Scientist: The target is a NIPSNAP domain-containing protein from Sphingobium: MNEIPIAGRATQLKRYWIAPDRWDDYMRVWERIALIRRRCGFDIPFAYADRENSIFTWAISHDNFAEGAARYYADPERKTVSRTDYDPATGAYSIDASRSEGQAVEDYIVKAEIDFVTPVAVP

The starting binder is a nanobody: QVQLVESGGGLVQPRGSLRLSCAASGFTSTILNMSWYRQAPGKEREMVSTIDLIIGTTNYSDSVKGRFTISRDNAKNTVYLHMNSLKPEDTAVYYCNAVDFFGSPWGQGTQVTVSS

Here is the predicted structure of the unmutated complex.
């Protein structure tokens, strides 16, 4: 049996270390990414800036994360802001090094941590 | 430094089995997927199997479907290729590939030879 994708509502936590002198460039591109995520059915529960340490922490949530991801990676505007592609038929990510030089969000990120997390109710 | 180390290759008889391993180290960012490719003499490198480490989807080329299984350890730093019902056509150097935001490095490869 193939491994089961994330089922039900899922939340993905993202922590990006941003090149310190490129924060404004990152934010400009991220704002476009955020809009694309939302039109693909993702919620963005939070986004926090730690300007002193140049860290950006945010999350995305979707009721069907795999379906939302497929919509996101198929969106043609996303190709203007990212070099990362995903083919849901093969399950493969790829990096198109020729795309969006100087405009790709990956150019402003020096380290990325991405994890699925379980929200905890806050009293 | 980023490294991918394949192991488990060797000489095996037809209809035999092998398990290949690929251990990833030195990645400071989350790995998005890991894959096995192979290259037989005189042929282009071809995809064998891929596992998406974010969503969890696995995929296989038609030539290995039903015979090979890709899996991962709980820490998502090592992937395996379980090869069953091996055929002479499976003879190749098998390469591991991993993708993160910054690149898609390759391992050095491990030789699989299915004897005649």
């Amino acid at each position: 049996m193939n491994e089961i994708p994330i089922a039900g509502r899922a939340t993905q936590l993202k922590r990006y270390w941003i090149a310190p002198d490129r924060w404004d460039d990152y934010m400009r591109v991220w704002e476009r990414i955020a809009l694309i995520r939302r039109r693909c059915g993702f919620d963005i529960p939070f986004a926090y800036a730690d300007r002193e340490n140049s860290i950006f922490t945010w999350a995305i949530s979707h009721d069907n994360f795999a379906e939302g991801a497929a919509r996101y990676y198929a969106d043609p505007e996303r190709k203007t802001v990212s070099r990362t592609d995903y083919d849901p038929a093969t399950g493969a990510y790829s990096i198109d090094a020729s795309r969006s030089e100087g405009q790709a969000v990956e150019d402003y990120i020096v380290k990325a941590e991405i994890d699925f997390v379980t929200p905890v109710a806050v009293p | 430094q980023v490294q991918l180390v394949e192991s488990g290759g060797g000489l095996v008889q037809p209809r035999g089995s092998l398990r290949l391993s690929c251990a990833a180290s030195g990645f400071t960012s989350t790995i998005l997927n890991m894959s096995w490719y192979r290259q037989a003499p005189g042929k282009e490198r071809e995809m064998v199997s891929t596992i998406d480490l974010i969503i969890g989807t696995t995929n296989y080329s038609d030539s290995v479907k039903g015979r090979f299984t890709i899996s991962r350890d709980n820490a998502k730093n090592t992937v395996y290729l379980h090869m069953n019902s091996l055929k002479p056509e499976d003879t190749a150097v098998y390469y591991c590939n991993a993708v993160d935001f910054f690149g898609s490095p390759w391992g050095q490869g491990t030789q699989v030879t299915v004897s005649s």

Where do they meet?

Colleague: The binder's three loops, CDR1 to CDR3, lie mainly against target strands, around Tyr93 and from Val110 to Phe116. Numbering is sequential along each chain, without an antibody scheme. Every structure and binding change here is computed, not measured.

Scientist: Do threonine in place of Ser29 and leucine in place of Asp52 hold the target more firmly?

Colleague: No, far less firmly, by prediction. In CDR1, Ser29 hydrogen-bonds to the target's Ala112 backbone; in CDR2, Asp52 bonds to its Tyr86. Leucine cannot make that bond, but the variant has no reliable pose to show which mutation matters.

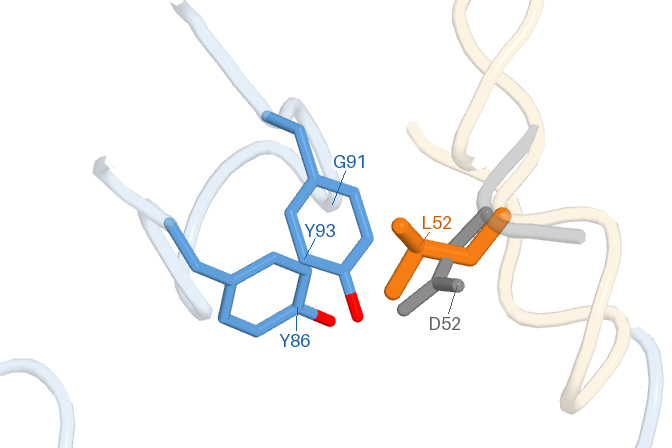
Leucine (orange) in place of Asp52 (gray), overlaid on the parent pose near target Tyr86 and Tyr93 (blue). The close-ups each come from a single predicted structure, whose polar contacts are dashed; a bond that most other predictions lack is treated as absent in the text.

Scientist: With phenylalanine in place of Ile54 and isoleucine in place of Asp100, does the variant lose affinity?

Colleague: Yes, predicted affinity falls. The CDR2 phenylalanine keeps isoleucine's contacts with target Tyr93 and Phe116 and adds Ile114, while CDR3 position 100 grazes target Ile95 either way. These contacts don't explain the loss.

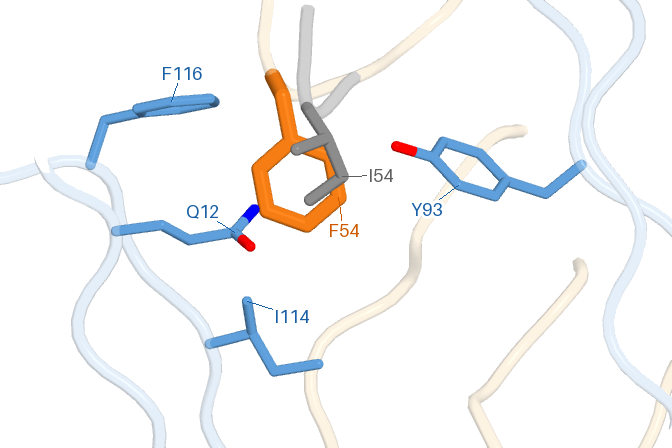
Phenylalanine in place of Ile54, with target Tyr93, Ile114 and Phe116.

Scientist: Are valine in place of Ile55 and serine in place of Phe101 a gain or a loss?

Colleague: Seemingly a large loss, with no dependable pose. Ile55 in CDR2 touches target Ala66, and Phe101 in CDR3 nestles among target Tyr16, Glu106, Ile109, Ala112 and Ile114. Serine probably leaves that largely hydrophobic hollow unfilled, though valine may contribute.

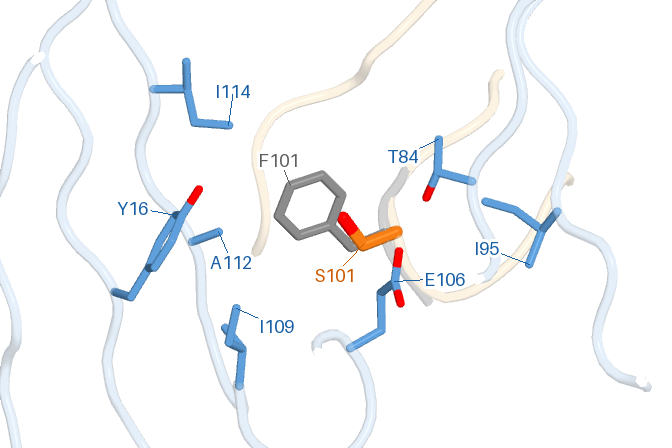
Serine in place of Phe101, with target Tyr16, Ile109 and Ile114.

Scientist: Are tyrosine in place of Asn33 and isoleucine in place of Thr50 harmful or helpful?

Colleague: Very harmful, apparently. Asn33 in CDR1 bonds to the target's Tyr93 backbone, and both it and Thr50 in CDR2 rest against target Ala92. Bulkier side chains may crowd that strand, but no clear pose emerges.

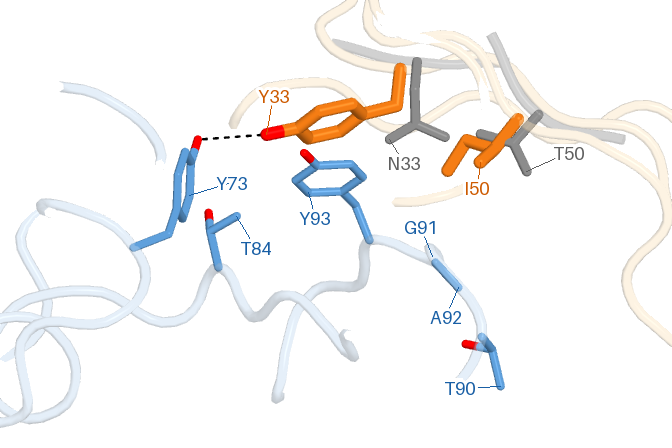
Tyrosine in place of Asn33 and isoleucine in place of Thr50, with target Ala92 and Tyr93.

Scientist: Rate arginine in place of Ile51 with tyrosine in place of Val99: helps, hurts, or neutral?

Colleague: Helps, as modelled, so this becomes the parent sequence that later variants build on and are compared with. CDR2 position 51 makes no lasting contact either way. In CDR3, tyrosine retains valine's packing on target Tyr93 and Ile95 and reaches Thr84, adding a hydrogen bond. That reach plausibly helps, though arginine could act indirectly.

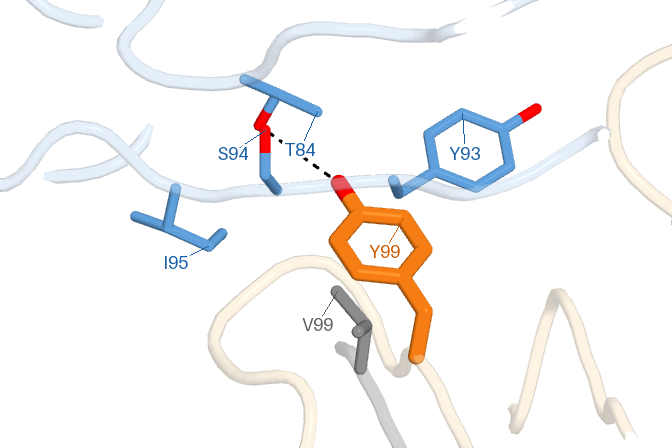
Tyrosine in place of Val99, with target Thr84, Tyr93 and Ile95.

Scientist: Do lysine in place of Ile54 and asparagine in place of Gly56 leave affinity intact?

Colleague: No, predicted affinity drops sharply, and the pose becomes uncertain. Ile54 lies against target Tyr73 and Tyr93, where a charge may be costly to bury. Its CDR2 neighbour Gly56 skims target Ile4, and losing glycine's flexibility could also matter.

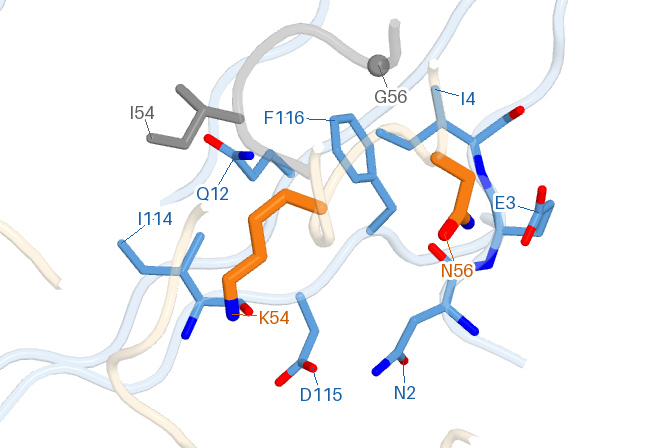
Lysine in place of Ile54 and asparagine in place of Gly56, overlaid on the parent pose near target Ile4 and Phe116.

Scientist: I'm curious whether valine in place of Phe101 and isoleucine in place of Gly103 give firmer binding.

Colleague: No, weaker binding is expected. Phe101 packs against target Glu106 and Ile109, whereas valine only brushes the surface, and the binder shifts. CDR3 position 103 stays marginal. Hydrophobicity without the ring's size seems insufficient at 101.

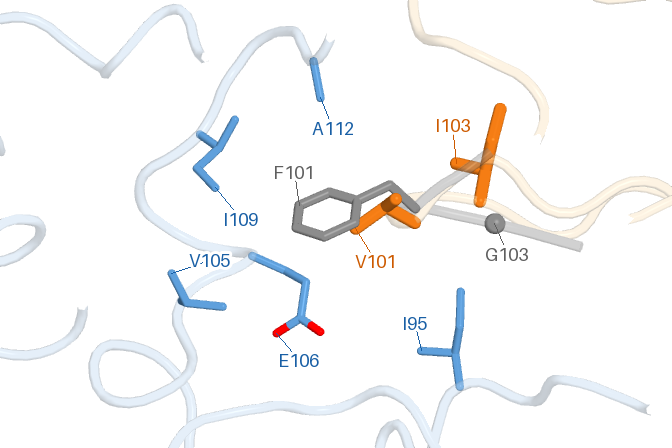
Valine in place of Phe101 and isoleucine in place of Gly103, with target Ile95, Glu106 and Ile109.

Scientist: Does the variant with phenylalanine in place of Thr30 and methionine in place of Phe102 lose affinity?

Colleague: Yes, in the prediction. Thr30 in CDR1 bonds to the target backbone at Ala112 and Ile114; in a shifted pose, phenylalanine bonds only to Ile114 and touches Asn2 and Phe116. In CDR3, Phe102 covers target Ile109, Val110 and Lys111, but methionine trades the latter two for Ala112. Either may disturb the fit along this strand.

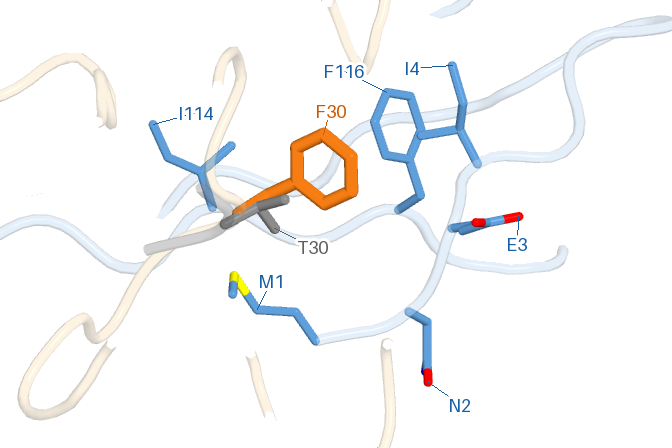
Phenylalanine in place of Thr30 near target Asn2, Ile114 and Phe116, with the parent overlaid on the new pose.

Scientist: In your view, are valine in place of Ile55 and serine in place of Phe102 a gain or a loss?

Colleague: Seemingly a loss. The binder moves, and position 55 leaves target Ala69 and Tyr86 for Phe116. Serine gives up Phe102's packing altogether. Both mutations remove hydrophobic surface, which may loosen two separate anchors.

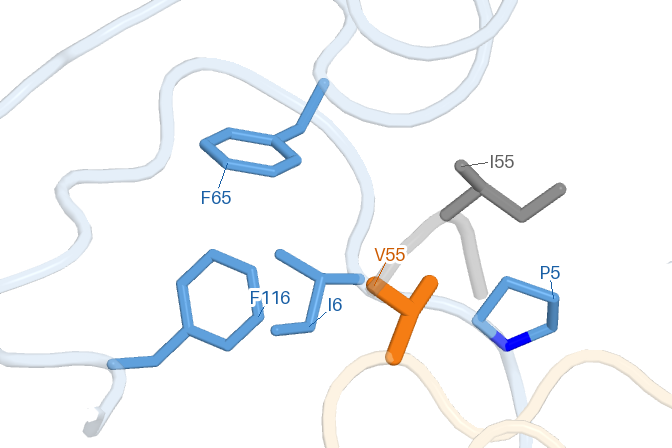
Valine in place of Ile55 near target Phe116, with the parent overlaid on the new pose.

Scientist: Are phenylalanine in place of Leu53 and isoleucine in place of Thr57 harmful or helpful?

Colleague: Helpful, apparently, and both enter the parent sequence. Position 53 keeps its backbone bond to target Gln12 and adds packing on Phe116. Thr57 scarcely reaches target Ala66, while isoleucine lies against Glu3 and Pro5. CDR2 probably benefits from burying more surface, through either mutation or both.

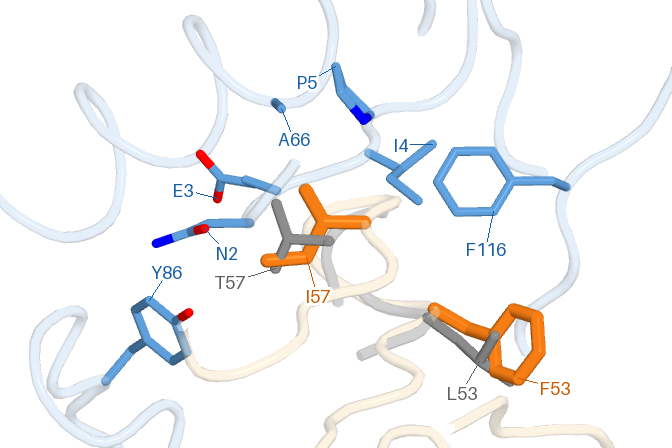
Isoleucine in place of Thr57 and phenylalanine in place of Leu53, with target Glu3, Pro5 and Phe116.

Scientist: How would you rate serine in place of Ile54 with leucine in place of Asn59?

Colleague: The pair is predicted to help, and carries forward. Serine keeps the backbone bond to target Gln12 but loses packing on Tyr73 and Tyr93. Leucine, also in CDR2, still touches target Glu3 but lacks asparagine's hydrogen bond. Those losses don't explain a gain; new contacts elsewhere might, including a salt bridge from binder Lys76 to target Asp115.

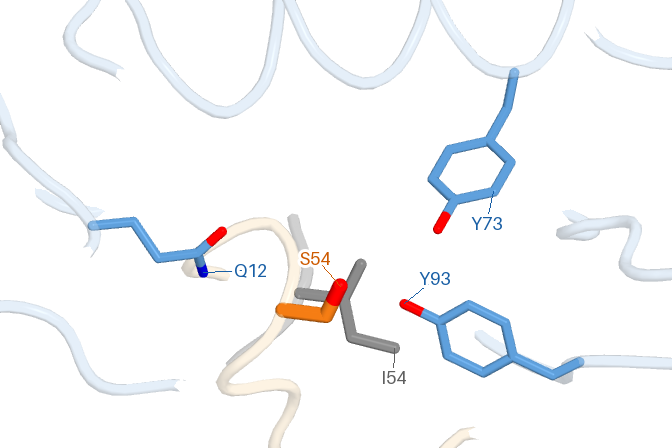
Serine in place of Ile54, with target Gln12, Tyr73 and Tyr93.

Scientist: Is affinity intact with tyrosine in place of Ser29 and methionine in place of Thr58?

Colleague: No, computed affinity falls steeply. Tyrosine exchanges serine's bond to target Ala112 for one to Val110, and binder Thr30 loses its bond to target Ile114. In CDR2, methionine touches target Ile4 but loses Thr58's backbone pairing with it. Disrupted bonding to both strands is a likely cause.

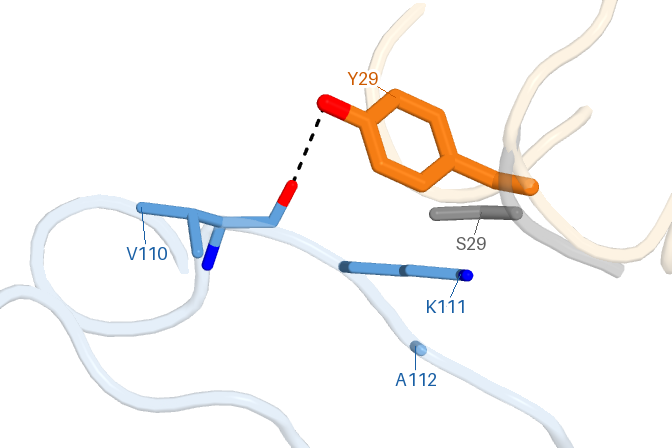
Tyrosine in place of Ser29, with target Val110, Lys111 and Ala112.

Scientist: Do alanine in place of Ser54 and phenylalanine in place of Tyr99 bind the target more firmly?

Colleague: No, about as firmly, by prediction, so the parent sequence stays. Alanine keeps the backbone bond to target Gln12, and phenylalanine still packs against target Thr84 and Tyr93. Neither hydroxyl seems essential here.

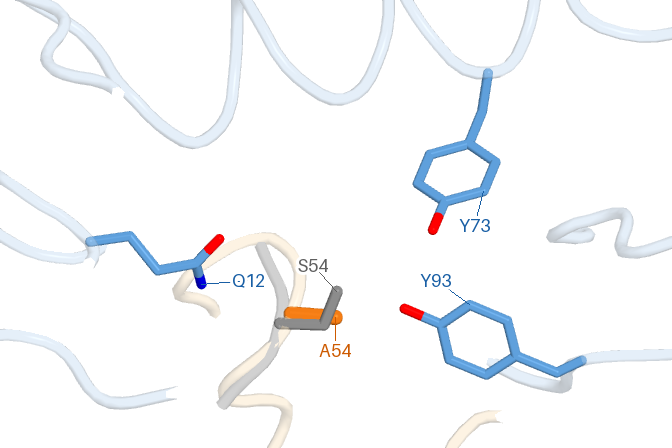
Alanine in place of Ser54, with target Gln12, Tyr73 and Tyr93.

Scientist: Is affinity lost with valine in place of Asn33 and isoleucine in place of Phe102?

Colleague: Yes, the predicted loss is large. Valine still touches target Tyr93 but cannot make Asn33's bond, now to the Gly91 backbone. Isoleucine only grazes target Ile109 and Val110, suggesting that it covers this patch less well than a flat ring. Either mutation could contribute.

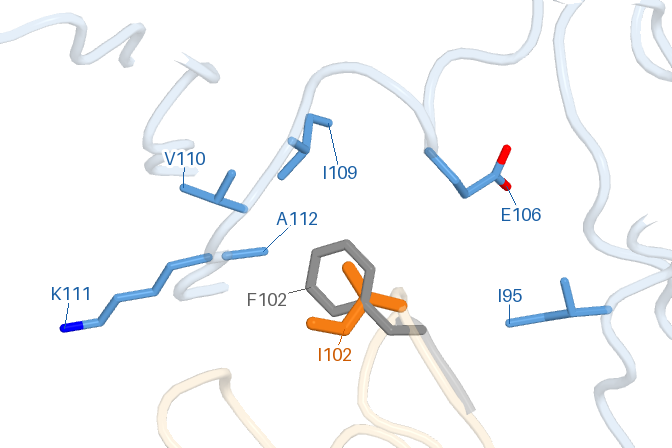
Isoleucine in place of Phe102, with target Ile109, Val110 and Lys111.

Scientist: Would you call serine in place of Tyr99 with isoleucine in place of Phe102 a gain or a loss?

Colleague: Seemingly a heavy loss, without a trustworthy pose. CDR3 gives up one ring against target Thr84 and Tyr93 and another against Ile109 to Lys111, probably sacrificing too much packing.

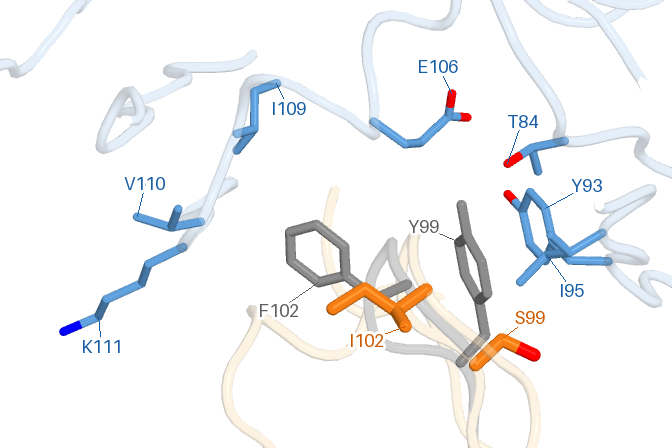
Isoleucine in place of Phe102 and serine in place of Tyr99, overlaid on the parent pose near target Tyr93 and Ile109.

Scientist: Are asparagine in place of Asp52 and leucine in place of Tyr99 harmful or helpful?

Colleague: Very harmful, apparently, and no convincing pose forms. Asp52 now hydrogen-bonds to target Tyr93, and neutral asparagine is a weaker acceptor. Leucine removes the ring beside that same tyrosine, so both may weaken one site.

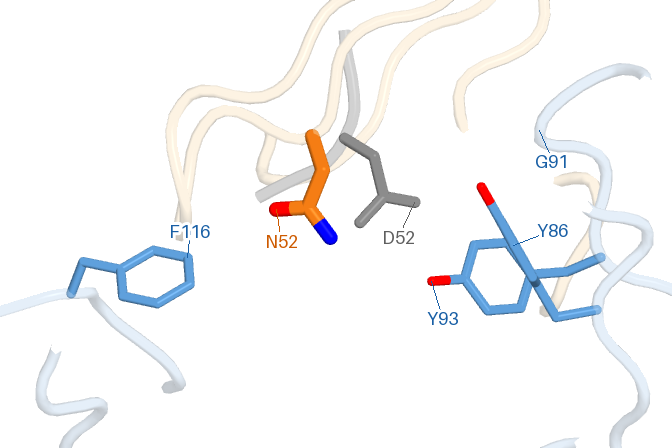
Asparagine in place of Asp52, overlaid on the parent pose near target Tyr86 and Tyr93.

Scientist: Rate serine in place of Asn33 with tyrosine in place of Ser54: helps, hurts, or neutral?

Colleague: Helps, as modelled, and both are kept. Serine loses the bond to target Gly91 and most contact with Tyr93, so that bond appears dispensable. Tyrosine preserves the backbone bond to target Gln12 and adds packing on Tyr93 and Ile114. That may compensate, although phenylalanine makes similar contacts in an earlier, losing variant.

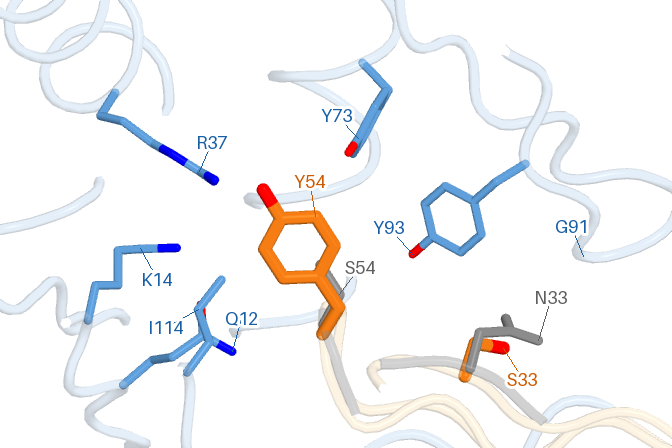
Tyrosine in place of Ser54 and serine in place of Asn33, with target Gln12, Tyr93 and Ile114.

Scientist: Which design is best overall?

Colleague: That last variant, with far better predicted binding than the start and a confidently modelled interface. It carries Ser33, Arg51, Phe53, Tyr54, Ile57, Leu59 and Tyr99: QVQLVESGGGLVQPRGSLRLSCAASGFTSTILSMSWYRQAPGKEREMVSTRDFYIGITLYSDSVKGRFTISRDNAKNTVYLHMNSLKPEDTAVYYCNAYDFFGSPWGQGTQVTVSS

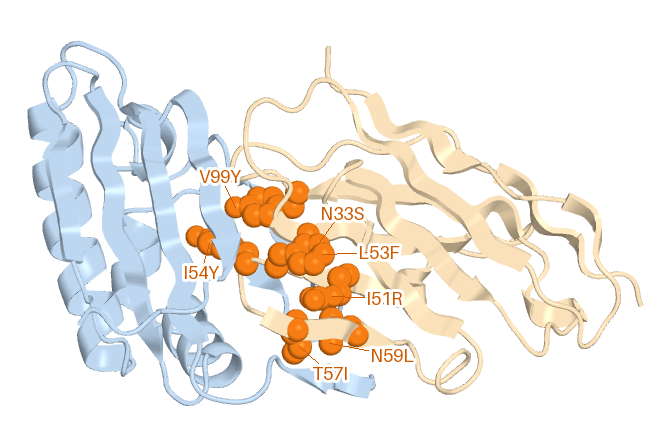
The final complex, with the target pale blue, the binder pale orange and side chains that differ from the start as orange spheres.

Scientist: What does this target want from a binder?

Colleague: Mutations come in pairs, so individual preferences are inferred. The predictions favor aromatic rings at binder positions 99, 101 and 102, covering target Thr84, Tyr93 and the stretch from Ile109 to Ile114. They favor Ser29 and Thr30 bonding to the target backbone, and Asp52 bonding to target Tyr93.

They also favor hydrophobic side chains at binder positions 53, 55 and 57, with Gly56, Thr58 and framework Tyr60 pairing with the backbone of the target's N-terminal segment. Binder position 54 accepts serine, alanine or tyrosine, and 33 accepts asparagine or serine. They disfavor bulk at binder positions 29, 30 and 33, lysine at 54, shortening Ile55, replacing Asp52, and exchanging the CDR3 rings for smaller or aliphatic side chains.